Q: The target is ketohydroxyglutarate aldolase from Amycolatopsis: MEPEHEVIVSVTEEGMARLDRVVADLRAAGLVVREVLGPLGMVTGSVRAGTAATLPDVPGVLDVEYARSYQLPPENGPRERR

The starting binder is an antibody Fv: VH: QVQLQESGPGLVKPSETLSLTCTVSGFSVSGQFWHWVRQAPGKGLEWLGVIHGSDRHGYNTPFTSRLTISVDTSKNQFSLKLSSVTAADTAVYYCARGQDDAFDHWGQGTLVTVSS VL: EIVLTQSPDFQSVTPKEKVTITCRASQSVASFLHWYQQKPDQSPKLLIKHASELHSGIPSRFSGSGSGTDFTLTINSLEAEDAATYYCQQSLNKVWTFGQGTKLEIK

Predicted structure:
Amino acid sequence: MEPEHEVIVSVTEEGMARLDRVVADLRAAGLVVREVLGPLGMVTGSVRAGTAATLPDVPGVLDVEYARSYQLPPENGPRERR
Amino acid sequence: QVQLQESGPGLVKPSETLSLTCTVSGFSVSGQFWHWVRQAPGKGLEWLGVIHGSDRHGYNTPFTSRLTISVDTSKNQFSLKLSSVTAADTAVYYCARGQDDAFDHWGQGTLVTVSS
Amino acid sequence: EIVLTQSPDFQSVTPKEKVTITCRASQSVASFLHWYQQKPDQSPKLLIKHASELHSGIPSRFSGSGSGTDFTLTINSLEAEDAATYYCQQSLNKVWTFGQGTKLEIK
């Protein structure tokens, strides 16, 4: 019902030692995981807006930020579009 | 439209530092995941590392002591420095954007030759 | 480190044939596996992400399947322009890796 948000979840140093567990807990909290960016200590994915507020409470989570759109720039600019 | 363009010297002497810059156009370098990938002549692809934001980075294990990836948001660029190069570092170097853990946009690649 | 092993290394193919390339991971990568095409003297091009999601602009003759350790890229009716080297790439762990590549040539 609610729109989904793309989020980037940063993982604490302690959480990195057990990243598999943090990812499992994020899924249980409602995150649809798209990327496990172990090299950065990050997990990305989508979640409904009401559920996004609970992600910071997951053990091992340092921060949750909304991802910017990955869409190409708006068309019809003075430059070439894609 | 997201476009990536590598630039830097094509010839580097052994033991020196390989330095490349990727200029990003059509999209802000901020808030995205930026990668370096290389390919030795006639060989396969090798992931080198990633950067996000101004200073969050992760490097492939063999490169942790030699590789630095950095971002310059004012120029909309990210860069690679690889120190103490040898002939084994001769390769085409690509910059790429990560989305969904995949590389959806690539630069054209630049050949860097390590030779005396 | 997760090793990706592709099969075959090389295949000579005829247009309109169905072509299947496999990628086998040394341990499960769930669905965090992606496929790329690289034509001679060009940059790689994303074909398939997350095992089976066709990337925007990629012809529907390409498809991907699998999960865990065994993955397949299929070209349902090969075109001459599909002569290229194909790579799988996994993104599950702290170190991302590519398969060794599968080269397709036209007879």

Where do they meet?

A: Nothing here is measured in a lab; every structure and outcome is a computed prediction. Binder residues carry H: or L: for the heavy or light chain, target residues have no prefix, and each chain is numbered sequentially.

The site centres on the target's Arg34 to Thr44. The binder's CDR-H3 loop meets the charged Arg34 and Glu35, while residues from both chains cover the nonpolar Val36, Leu37, Pro39, Leu40 and Met42.

Q: What happens with phenylalanine in place of H:Gly26, leucine in place of H:His52 and aspartate in place of L:His50?

A: H:Gly26 has no stable contact, H:His52 rests on Met42, and L:His50 lies against Arg34 and hydrogen-bonds to its backbone. The variant ranks worse than the start and is set aside. It has no reliably modelled pose, and no single replacement can be blamed.

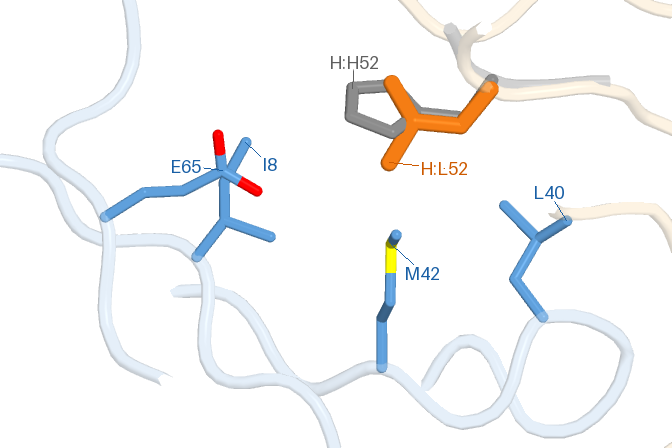
Leucine (orange) in place of H:His52 (gray), overlaid on the earlier pose, with the target's Ile8, Leu40, Met42 and Glu65 in blue. Throughout, dashed lines are the polar contacts of just the one model drawn; some don't hold up in repeat predictions, and the text doesn't count them.

Q: And phenylalanine in place of H:His52, alone?

A: Changing only this neighbour of Met42 gives a predicted gain, making it the best design so far. The pose shifts, the ring touches both Ile8 and Met42, and H:Arg56 gains a salt bridge to Glu65. A larger, less polar ring probably suits those two hydrophobic side chains.

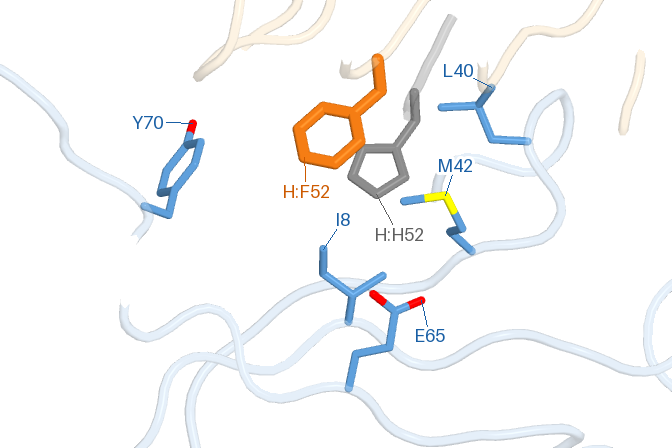
Phenylalanine in place of H:His52, near Ile8, Met42 and Glu65.

Q: What about glutamate in place of H:Gln99?

A: This CDR-H3 glutamine only grazes Glu35. Predicted affinity is about the same, so glutamine stays. The glutamate forms a salt bridge with Arg34, perhaps offset by its proximity to the acidic Glu35.

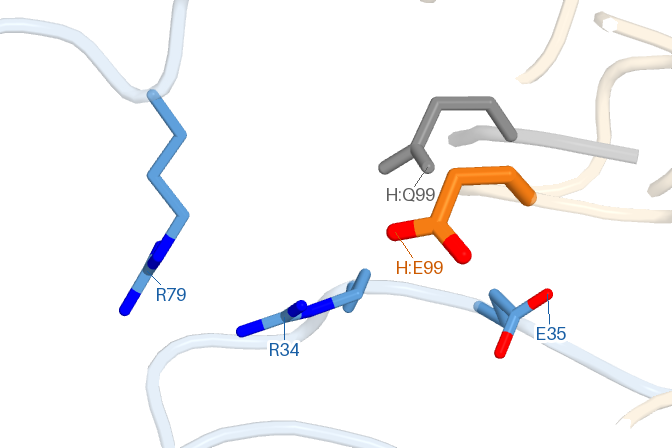
Glutamate in place of H:Gln99, with Arg34, Glu35 and Arg79.

Q: Next door, glutamine in place of H:Gly98?

A: The glycine hardly reaches Glu35. Predicted affinity increases greatly, and the replacement is carried forward. Glutamine hydrogen-bonds to Glu35 and lies against Leu37; elsewhere, L:Leu92 meets Leu19 and L:Trp96 loses Leu37. The side chain likely fills space that glycine leaves empty.

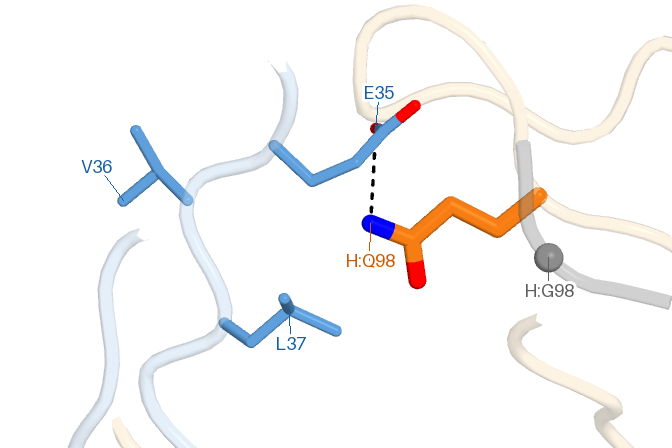
Glutamine in place of H:Gly98, beside Glu35, Val36 and Leu37.

Q: How does tryptophan in place of H:His57 fare?

A: The histidine, in CDR-H2, brushes Pro39 and Leu40. This variant ranks far worse than the best design so far and is dropped. Tryptophan merely skims Leu40, so the contacts explain little; its bulk may be hard to accommodate.

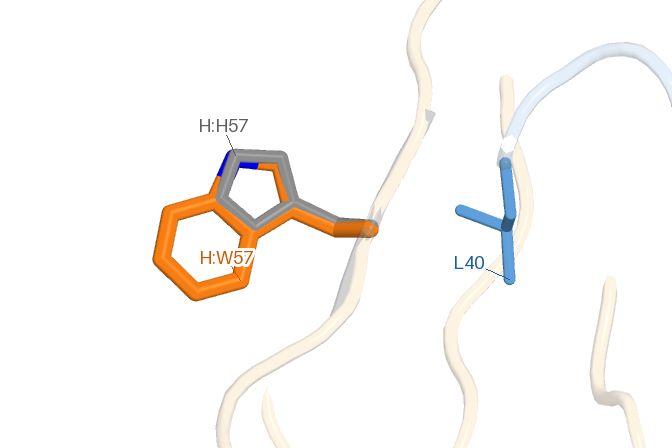
Tryptophan in place of H:His57, near Leu40.

Q: And glutamine in place of H:Asp100?

A: The aspartate makes a backbone hydrogen bond to Glu35, with their negative charges close together. The ranking hardly moves, and aspartate remains. Glutamine keeps the bond and removes the charge, suggesting that this repulsion costs little overall.

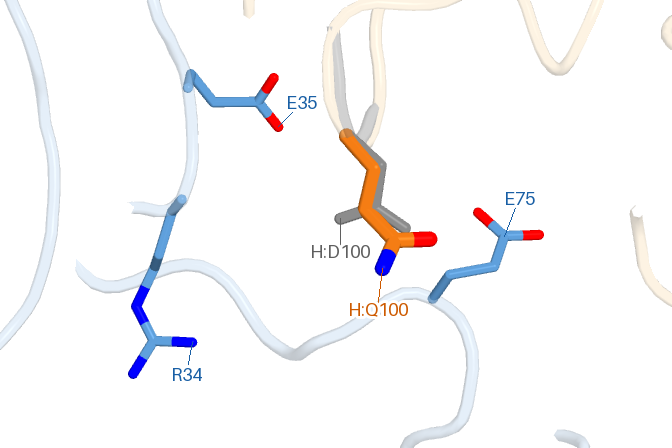
Glutamine in place of H:Asp100, with Arg34, Glu35 and Glu75.

Q: What of arginine in place of H:Phe33, threonine in place of H:Asp101 and glutamine in place of L:Lys94?

A: H:Phe33 covers Glu35, Leu37 and Leu40, H:Asp101 makes backbone-mediated hydrogen bonds with Glu35 and Val36, and L:Lys94 touches Met16 and Gly38. The predicted loss is large, and none is kept.

The binder sits differently: arginine bonds to the backbones of Val11, Leu40 and Gly41, threonine meets Ile8 and Glu65, and glutamine touches Leu37. Putting a charge on the hydrophobic patch could contribute, but the three effects cannot be separated.

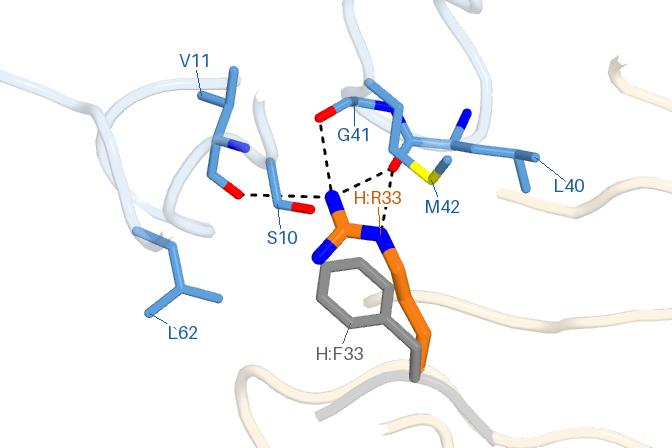
Arginine in place of H:Phe33, shown in the new pose with Val11, Leu40, Gly41 and Met42.

Q: What does methionine in place of L:Ser91 do?

A: This CDR-L3 serine lightly touches Val36. Predicted affinity decreases, so the replacement is discarded. Methionine finds no lasting target contact and may be too long for the position.

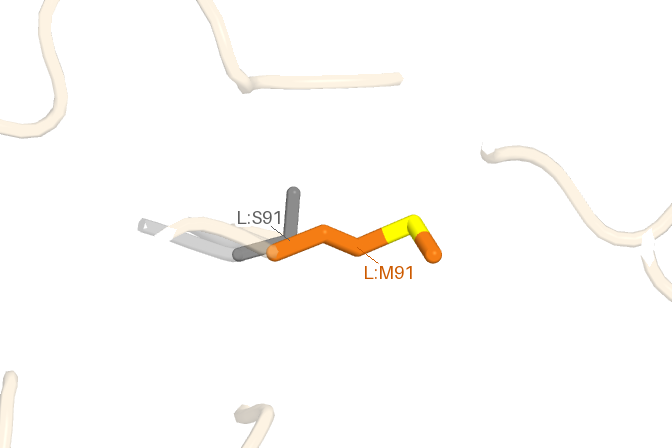
Methionine in place of L:Ser91, with no target residue close enough to show.

Q: How about asparagine in place of H:Asp100, threonine in place of L:Ser91 and glycine in place of L:Asn93?

A: The aspartate has its backbone bond to the like-charged Glu35, the serine grazes Val36, and L:Asn93 brushes Gly38 and Pro39. The combination ranks better and becomes the best design so far.

Asparagine keeps the bond without the charge, and both light-chain positions stay marginal. H:Val50 loses contact with Pro39, as does L:Lys94 with Gly38. These contacts do not explain the gain, and no replacement can take sole credit, especially as removing the same charge with glutamine makes little difference.

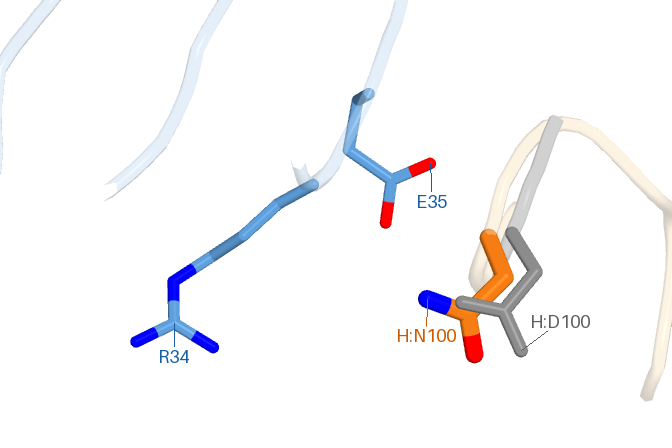
Asparagine in place of H:Asp100, beside Arg34 and Glu35.

Q: And threonine in place of H:His57?

A: The histidine sits at the fringe of Pro39 and Leu40. Predicted affinity holds level, and histidine is retained. Threonine makes the same faint contacts, while L:Ala30 picks up Asp20. The position seems to tolerate a smaller side chain more readily than a larger one.

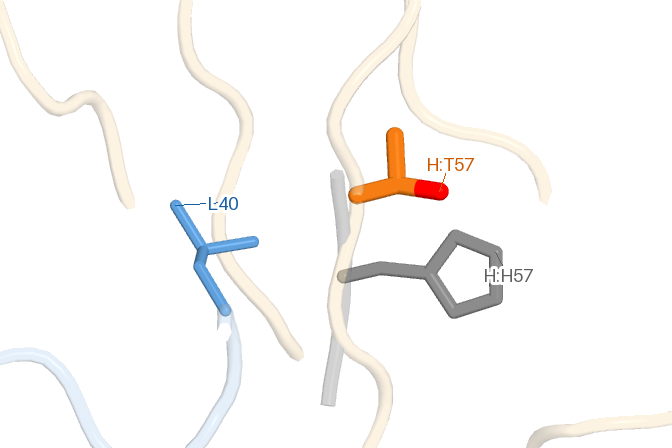
Threonine in place of H:His57, near Leu40.

Q: What follows from leucine in place of H:Gln98?

A: The glutamine lies against Glu35 and Leu37 and hydrogen-bonds to the former. The two designs rank about equally, so glutamine stays. In a shifted pose, leucine touches both residues without the bond, which suggests that filling the space matters most.

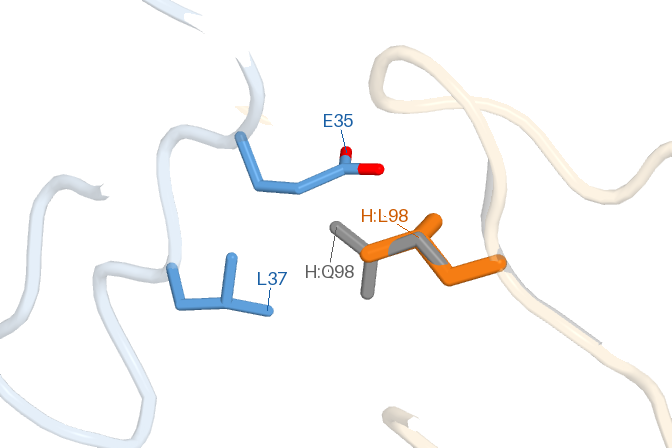
Leucine in place of H:Gln98, with Glu35 and Leu37.

Q: And lysine in place of H:Val50?

A: This CDR-H2 valine rests against Leu40. Predicted affinity is much lower, and the variant is rejected. No dependable pose emerges, but burying a long, charged side chain against a nonpolar surface is a plausible cause.

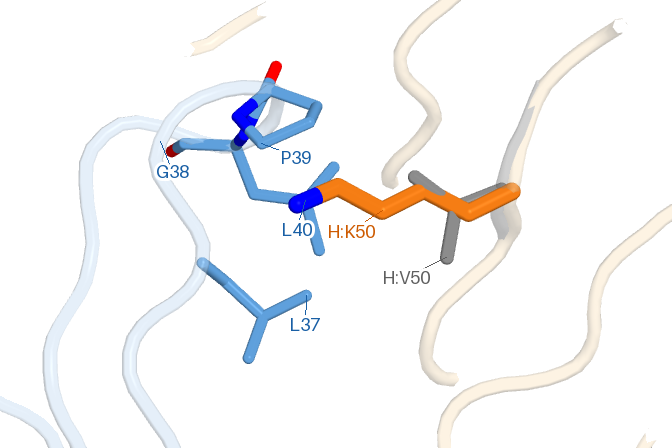
Lysine in place of H:Val50, overlaid on the earlier pose, with Leu37, Gly38, Pro39 and Leu40.

Q: What about aspartate in place of H:Gly58?

A: The glycine makes glancing contact with Pro39 and Leu40. The result is a large predicted loss, so glycine remains. Aspartate forms a salt bridge with Arg68, but the pose shifts and H:Gln98 loses Leu37. The previous arrangement may have no room for a charged side chain here.

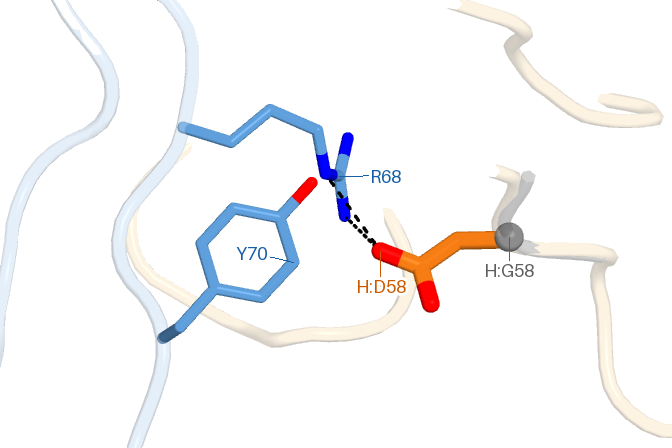
Aspartate in place of H:Gly58, with Arg68 and Tyr70.

Q: How does lysine in place of H:Gln99 compare?

A: The glutamine just reaches Glu35. There is no appreciable predicted change, and lysine is not adopted. It too only grazes Glu35. Since neither charge helps, this position appears to contribute little.

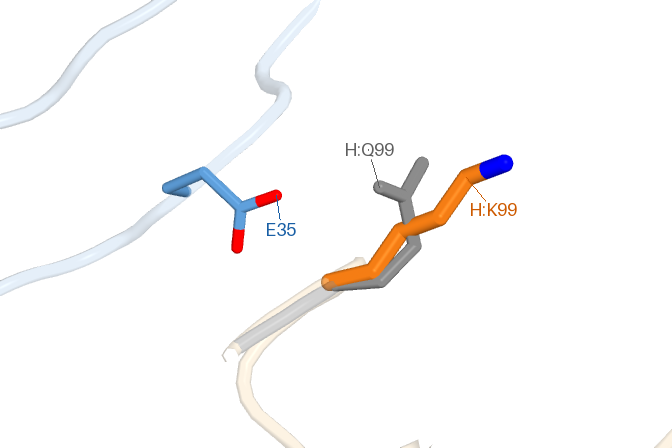
Lysine in place of H:Gln99, near Glu35.

Q: And valine in place of L:Phe32?

A: This CDR-L1 ring sits against Val36. Predicted affinity decreases sharply, and phenylalanine is kept. Valine makes no consistent target contact, and the pose shifts, bringing H:Phe52 against Tyr70. The smaller side chain is probably too short to reach Val36.

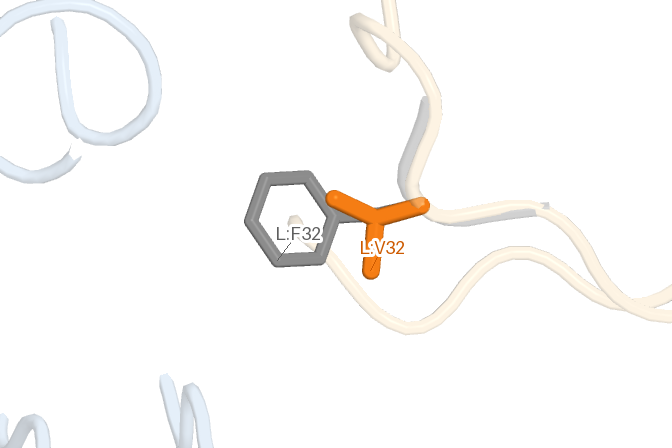
Valine in place of L:Phe32, with no target residue near enough to draw.

Q: Which design ranks best overall?

A: This one, which ranks far better than the start and has a confidently predicted interface: VH: QVQLQESGPGLVKPSETLSLTCTVSGFSVSGQFWHWVRQAPGKGLEWLGVIFGSDRHGYNTPFTSRLTISVDTSKNQFSLKLSSVTAADTAVYYCARQQNDAFDHWGQGTLVTVSS VL: EIVLTQSPDFQSVTPKEKVTITCRASQSVASFLHWYQQKPDQSPKLLIKHASELHSGIPSRFSGSGSGTDFTLTINSLEAEDAATYYCQQTLGKVWTFGQGTKLEIK

It carries H:Phe52, H:Gln98, H:Asn100, L:Thr91 and L:Gly93.

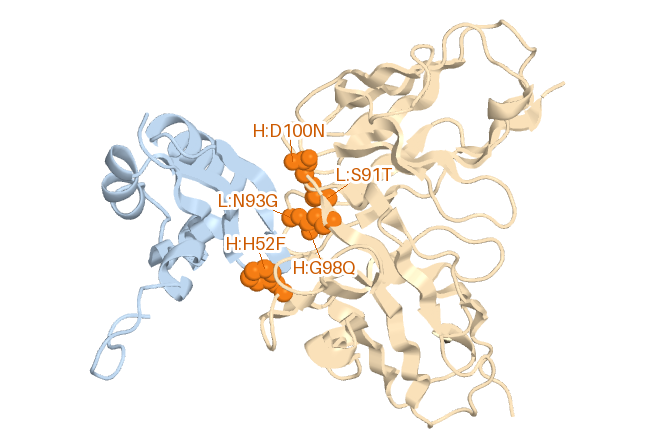
The final complex, with the target pale blue, the binder pale orange and the side chains that differ from the start as orange spheres.

Q: So what does this target want from a binder?

A: The predictions favor aromatic and nonpolar cover for its hydrophobic patch. H:Phe33 spans Leu37, Leu40 and Met42, H:Phe52 meets Ile8 and Met42, H:Val50 touches Leu40, H:Trp47 and L:Trp96 meet Pro39, and L:Phe32 reaches Val36.

At the charged edge, they favor a space-filling side chain at H:98, either glutamine or leucine, against Glu35 and Leu37, alongside backbone hydrogen bonds from H:Asn100 and H:Asp101 to Glu35. Asparagine at H:100, threonine at L:91 and glycine at L:93 are supported only as a set.

They disfavor lysine at H:50, aspartate at H:58, bulky side chains at H:57 and L:91, and a short one at L:32. A new salt bridge is no guarantee of higher predicted affinity, particularly when the hydrophobic fit is disturbed.